Target, a DUF5753 domain-containing protein from bacterium HR23: MGRDLDGFCRRLVKKGMAGKASPGRIALEFVDYFALSTYPHLMELHQVLREAGVGELRAERLPSGLRGLHFSYGPDGGDPTILYEQEQWTGAQEHSILHEAYEIIQERLALLVPGY

Starting nanobody (VHH), numbered sequentially along the chain: DVQLVESGGGLVQPGGSLRLSCAASGRTISNYPMGWFRQAPGKAREFVVAIFRDGSTYDAVSLEGRFTISRDNAKNTVYLQINSLRPEDTAVYYCASWTLTPVHFSISSGSADYWGQGTLVTVSS

Computed backbone of the complex, before any changes:
């Protein structure tokens, strides 16, 4: 089994980081676990996150001023989907993707850790 | 008190169509994201489609266009039109409403603030 979001969440739980580590420390762990560049580019994020179990990751025109949007269950009923606003600068797109991935991680940690 | 009441479920044959309704009270639906989820027996509740304040819609189930959300703001009611029904569409369908519209938004069963009781759709071949 390759490196995926569930494996990452289990690693955080094993290290005692769930609910106790800062977002910055979780981000460093994320970069290490997925072997990302410190400032990952859009293409790198697409490749890594799709291999990690994000079923769909795409730019789209989002409603109501949203910069990012994710579904816990993707179009095929399993893997999450991440959408990010297409009419923002590339750096903002990368930030939006990482923010949605972080939110998915938090949702999964809440399922793994009682009282989270 | 926000209440969501689904109706319109029932037994249909494959290939048929069905329109579900969600009558809302306690909030004006045009001001909040509204959506539909479904839960088949033994499965997790899954997202079907949502409509946002500006009328934009997003579906997570199929790109085939079989599931269409709409609303009638005068009746404070949200609809789900399901066409070309298949046995795998058999599920309890739930109406949901979200309170917050942040810059980043999660569409999941865990993020919805209000739920209806559900309406059962059975597709039998």
């Amino acid at each position: 089994m390759g490196r995926d979001l569930d494996g990452f969440c289990r690693r955080l739980v094993k290290k005692g980081m769930a609910g106790k580590a800062s977002p910055g420390r979780i981000a460093l762990e994320f970069v290490d676990y997925f072997a990302l560049s410190t400032y990952p580019h859009l293409m790198e994020l697409h490749q890594v996150l799709r291999e990690a179990g994000v079923g769909e990751l795409r730019a789209e025109r989002l409603p109501s001023g949203l910069r990012g949007l994710h579904f816990s269950y993707g179009p095929d009923g399993g893997d999450p989907t991440i959408l990010y606003e297409q009419e923002q600068w590339t750096g903002a797109q990368e930030h939006s993707i990482l923010h949605e991935a972080y939110e998915i991680i938090q949702e999964r940690l809440a399922l793994l850790v009682p009282g989270y | 008190d926000v209440q969501l009441v689904e109706s319109g479920g029932g037994l249909v044959q494959p290939g048929g169509s069905l329109r579900l309704s969600c009558a809302a009270s306690g909030r004006t639906i045009s001001n909040y994201p509204m959506g539909w989820f479904r839960q088949a027996p033994g499965k997790a509740r899954e997202f079907v489609v949502a409509i946002f304040r500006d009328g934009s819609t997003y579906d997570a189930v199929s790109l085939e266009g079989r599931f269409t959300i709409s609303r009638d703001n005068a009746k404070n009611t949200v609809y789900l039109q399901i066409n070309s029904l298949r046995p795998e569409d058999t599920a309890v369908y739930y109406c949901a409403s979200w309170t917050l519209t942040p810059v980043h938004f999660s569409i999941s069963s865990g993020s919805a603030d209000y739920w209806g009781q559900g309406t059962l759709v059975t597709v039998s071949s």

The site centered on a target strand running from Gly68 to Ser72, the loop before it carrying Pro63, Leu66 and Arg67, and a neighboring helix bearing His99, Glu100 and Glu107. The binder's CDR3 lay along the strand, with CDR2 and part of the framework alongside. Every structure and outcome here was computed rather than measured, so statements about binding are predictions from a modeled interface.

### Variant 1: His104 to Arg

The binder's His104, in CDR3, rested against the target's Arg67, Ser96, His99 and Glu100, and hydrogen-bonded to that glutamate. With Arg in its place, predicted affinity fell, and the complex could not be modeled with confidence. Arginine can pair with glutamate, but it was probably too long for this niche and may have been repelled by the target's Arg67.

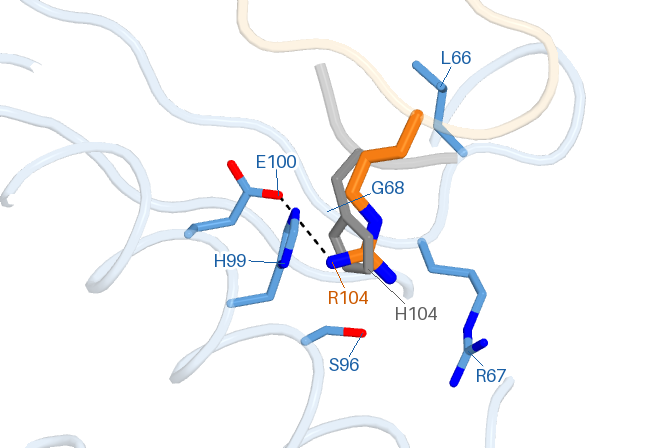
His104 to Arg near the target's Arg67, Ser96, His99 and Glu100, with the old side chain gray, the new one orange and target residues blue. Here and below, any dashes link polar atoms that lie close in one sampled model; the text follows the consensus of the predictions, so the two can differ.

### Variant 2: Asp59 to Thr

Asp59, in the binder's CDR2, had no lasting contact with the target. Changing it to Thr left predicted binding about the same. The threonine made no steady contact either, which likely explains why removing the charge mattered so little.

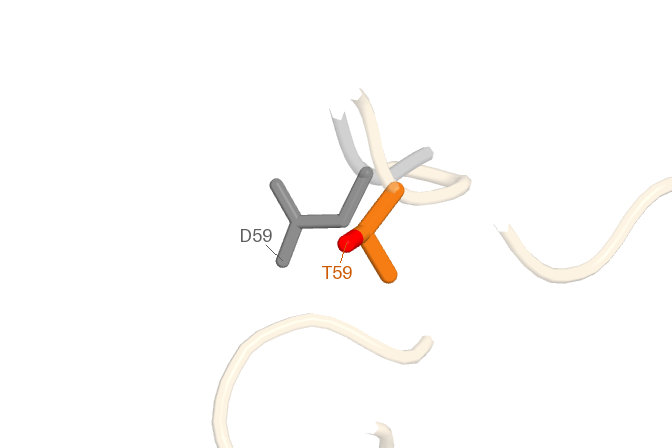
Asp59 to Thr, with no target residue near enough to draw.

### Variant 3: Phe52 to Ser

This edit replaced a CDR2 ring that lay against the target's Pro63 and Leu66. The variant was expected to be a weaker binder, and no reliable docking arrangement emerged. A small, polar serine presumably could not cover that nonpolar patch.

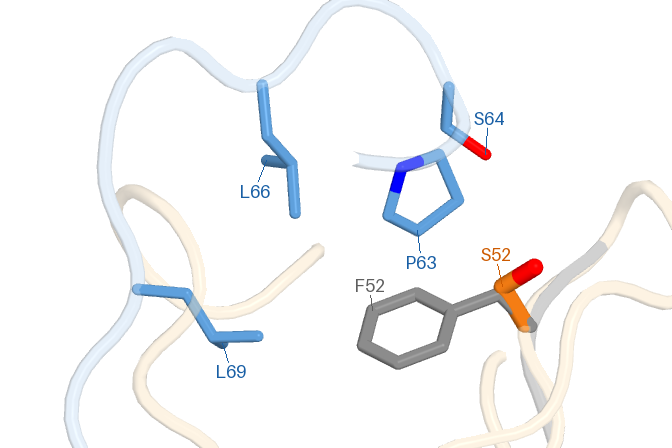
Phe52 to Ser beside the target's Pro63, Ser64, Leu66 and Leu69.

### Variant 4: Leu100 to Ile and Val103 to Arg

Both edits were in CDR3. The binder's Leu100 had no steady partner, while Val103 leaned on the target's Arg67 and hydrogen-bonded to it backbone to backbone. Together the edits were computed to be favorable, and both were carried into the running best.

Ile100 remained without steady contacts. Arg103 kept the valine's interactions and added a backbone bond to the target's Gly68, while the binder's framework Ala44 reached the target's Pro75. Closer strand pairing may have outweighed the like charges of Arg103 and Arg67, but neither edit could be credited alone.

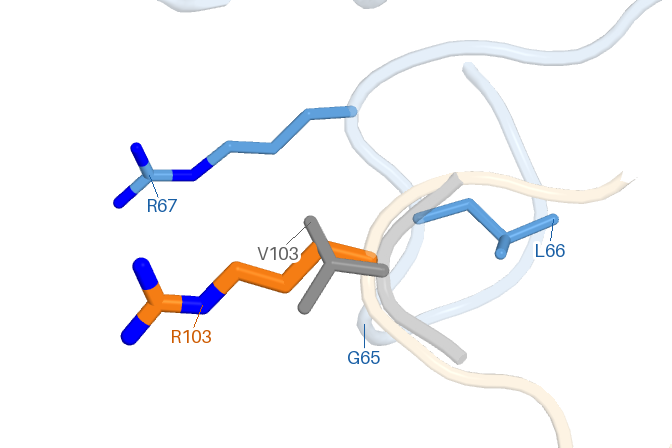
Val103 to Arg beside the target's Gly65, Leu66 and Arg67.

### Variant 5: Ile107 to His

The binder's Ile107, in CDR3, sat against the target's Leu69 and Phe71 and shared a backbone hydrogen bond with His70. Histidine here was predicted to bind far worse, leaving the nanobody's placement uncertain. Isoleucine is nonpolar and suits a strand, so a polar ring may have disturbed both the packing and the backbone pairing.

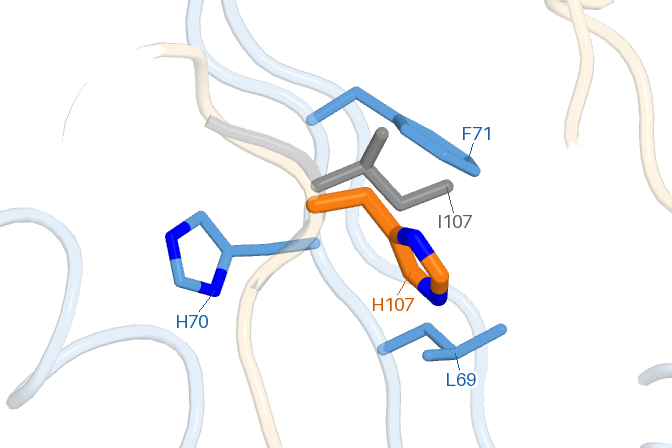
Ile107 to His beside the target's Leu69, His70 and Phe71.

### Variant 6: Arg103 to Leu

The binder's Arg103 bonded through its backbone to the target's Arg67 and Gly68, with its charge close to Arg67. Leucine made little difference to predicted affinity, so Arg103 stayed.

The backbone bonds and the packing against Arg67 survived without the charge clash. CDR2 picked up contacts with the target's Ser64, while the binder's Ala44 lost Pro75. The like charges apparently cost little.

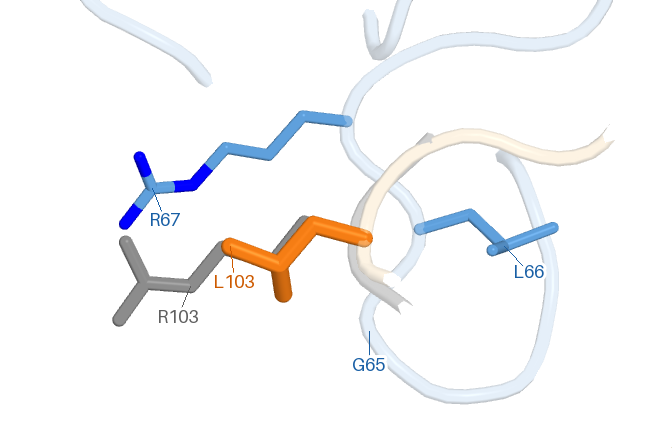
Arg103 to Leu beside the target's Gly65, Leu66 and Arg67.

### Variant 7: Phe105 to Leu

In the middle of the paired CDR3 segment, Phe105 touched the target's Leu66 and Leu69 and formed backbone bonds with Gly68 and His70. The change to Leu was expected to help, and this became the running best.

Leu105 kept all of those interactions. The binder's Ile107 regained a backbone bond to the target's Ser72, and Phe47 met the target's Tyr73. The binder's Phe52 now touched the target's Leu69, while Tyr58 and Ile107 drew away from it. A smaller nonpolar side chain may have let the strands settle together more fully.

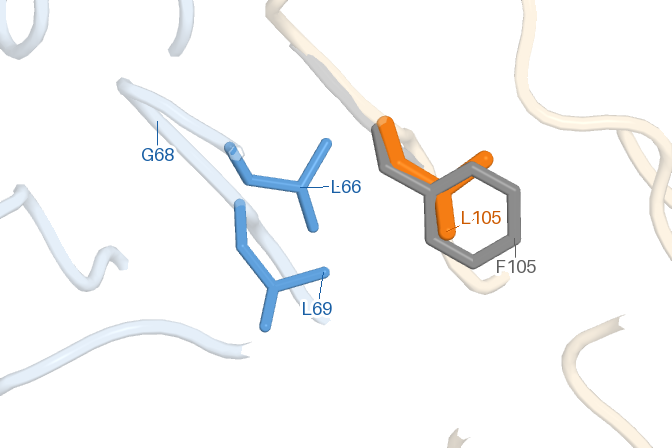
Phe105 to Leu beside the target's Leu66, Gly68 and Leu69.

### Variant 8: His104 to Ala

The binder's His104 still nestled among the target's Arg67, Ser96 and His99, hydrogen-bonded to Glu100. Cutting it back to Ala was computed to be strongly unfavorable, and no dependable model of the complex resulted. Since Arg had also been predicted to hurt, the niche seemed to suit histidine's particular combination of a compact ring and a hydrogen-bonding group.

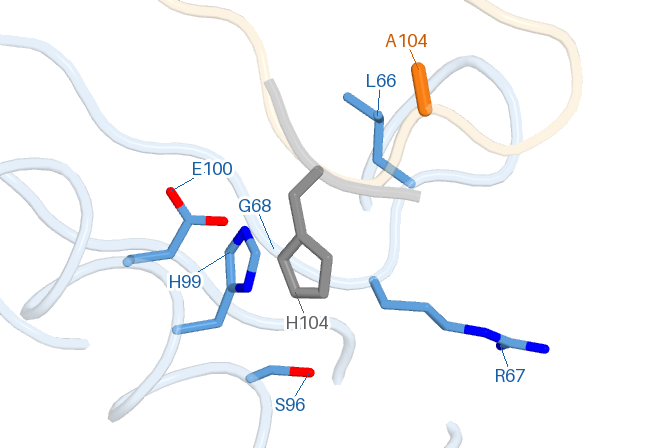
His104 to Ala near the target's Arg67, Ser96, His99 and Glu100.

### Variant 9: Arg103 to Gly

This edit removed the binder side chain that lay against the target's Arg67. Predicted affinity rose, and Gly103 joined the running best.

The backbone bonds to the target's Arg67 and Gly68 remained, while the packing and charge clash disappeared. Relief of repulsion was unlikely to be the whole explanation, because Leu had removed the charge without a predicted gain. Glycine's flexibility may have eased the backbone into place.

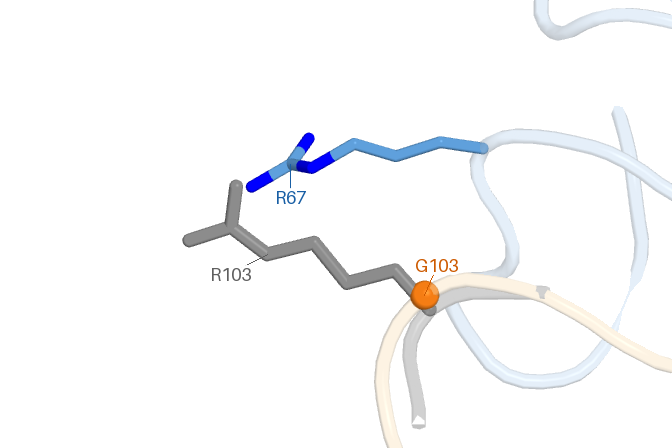
Arg103 to Gly beside the target's Arg67.

### Variant 10: Ser56 to Arg and Tyr58 to Leu

In CDR2, Ser56 only grazed the target's Pro63, whereas Tyr58 hydrogen-bonded to the target's Glu60 and covered Pro63, Phe71 and Leu83. The double variant was expected to be a much weaker binder.

Arg56 bonded to the backbone of the target's Arg61 and Leu62, but brought its charge close to Arg61. Leu58 touched the target's Leu69 and Leu83, having lost Glu60, Pro63 and Phe71. Hydrogen bonds appeared elsewhere, to the target's Ser64 and Glu107, while other packing was lost. Losing the tyrosine, adding repulsion, or both could have been responsible.

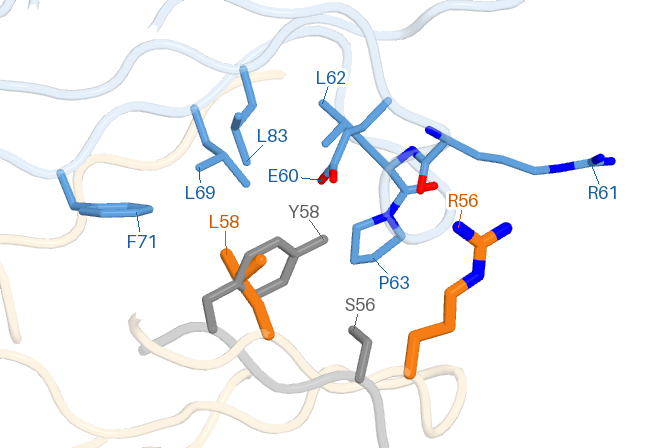
Ser56 to Arg and Tyr58 to Leu near the target's Glu60, Arg61, Pro63, Phe71 and Leu83.

### Variant 11: Arg53 to Ser

Arg53, in CDR2, just brushed the target's Ser64. The Ser variant was predicted to bind about as well as the running best and was not kept. It did hydrogen-bond to Ser64, but such a bond at the rim may have done little more than replace one with water.

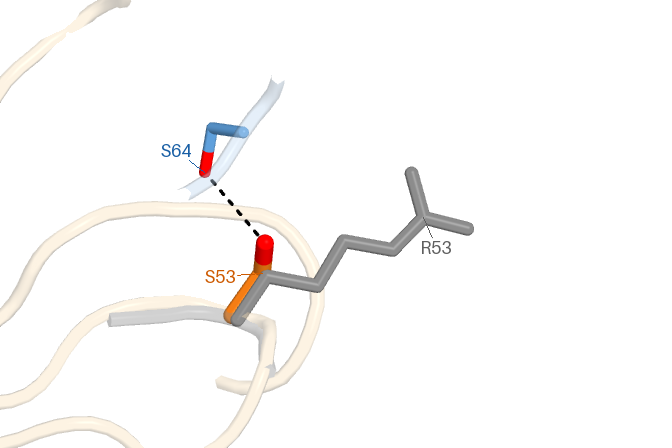
Arg53 to Ser beside the target's Ser64.

### Variant 12: Ser108 to Val

Ser108, in CDR3, made only slight contact with the target's Ser72 and Glu107. Valine was expected to hurt badly, and the binding geometry became uncertain. The sparse contacts did not explain so large an effect, though a branched, nonpolar group may have crowded this polar spot.

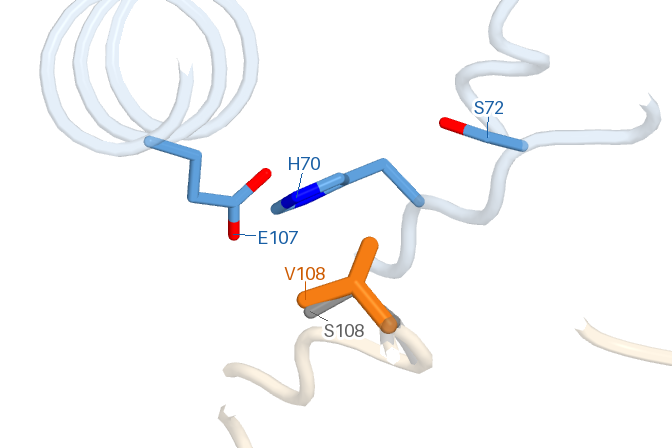
Ser108 to Val near the target's His70, Ser72 and Glu107.

### Variant 13: Pro102 to Arg

Pro102, just before the paired stretch of CDR3, had no persistent target contact. With Arg there, the design was predicted to bind better and became the running best.

Arg102 hydrogen-bonded through its backbone to the target's Arg67. The binder's Ile100 now reached the target's Leu66, while His104 lost a contact with Gly68. Freeing the backbone from proline's ring probably mattered more than adding a charge, although no other replacement tested this.

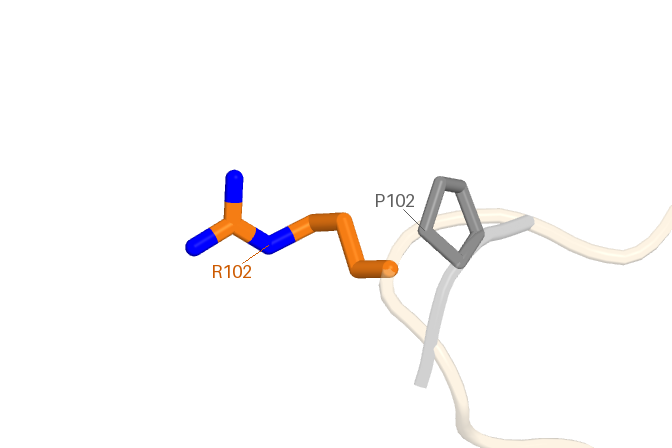
Pro102 to Arg, with no target residue near enough to draw.

### Variant 14: Gly103 to Arg

The binder's Gly103 held the target's Arg67 and Gly68 through backbone bonds alone. Restoring Arg, now next to Arg102, was computed to be roughly neutral, so Gly stayed.

The bonds persisted, the packing and like-charge contact with Arg67 returned, and the binder's His104 touched Gly68 again. Glycine's earlier advantage therefore seemed to depend on its neighbors, perhaps on the rigid Pro102.

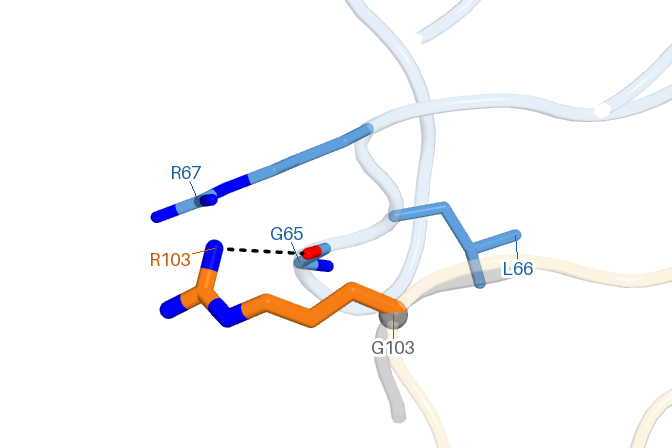
Gly103 to Arg beside the target's Gly65, Leu66 and Arg67.

### Variant 15: Gly110 to Ser

Gly110, late in CDR3, had no steady hold on the target. Predicted affinity was essentially unchanged with Ser, and the edit was dropped. The serine only skimmed the target's Glu107, probably too lightly to contribute.

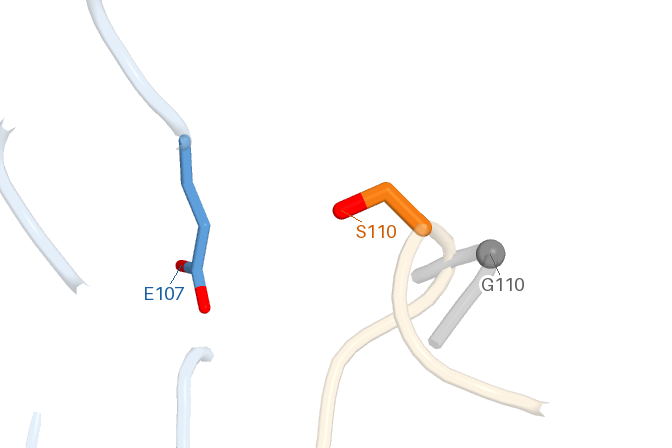
Gly110 to Ser near the target's Glu107.

### The best design and what the target favored

Variant 13 was the best overall, carrying Ile100, Arg102, Gly103 and Leu105. It was expected to be a far stronger binder than the start, and its interface was modeled with confidence.

Final sequence: DVQLVESGGGLVQPGGSLRLSCAASGRTISNYPMGWFRQAPGKAREFVVAIFRDGSTYDAVSLEGRFTISRDNAKNTVYLQINSLRPEDTAVYYCASWTITRGHLSISSGSADYWGQGTLVTVSS

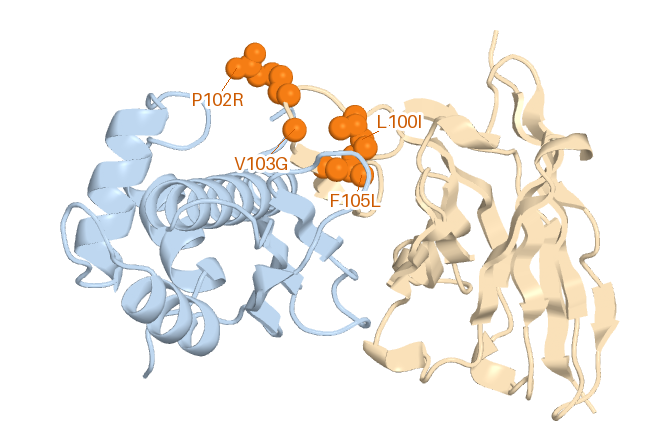
The final complex, with the target pale blue, the binder pale orange and side chains that differ from the start as orange spheres.

The predictions favored a CDR3 whose backbone, from position 102 to 107, paired with the target from Arg67 to Ser72. Binder position 102 did better with Arg than Pro, and 103 tolerated very different side chains, with Gly helping in one setting. Position 104 called for His against the target's Glu100, and 108 for Ser beside the target's Glu107.

The target's Pro63, Leu66, Leu69 and Phe71 favored nonpolar cover from the binder's Phe52, Leu105 and Ile107, with Leu preferred to Phe at 105. Tyr58 added both packing and a hydrogen bond to the target's Glu60, though it was never tested alone.

The predictions argued against polar replacements at binder positions 52 and 107, Arg or Ala at 104, Val at 108, and Arg56 combined with Leu58. The peripheral edits at 53, 59 and 110 made little predicted difference.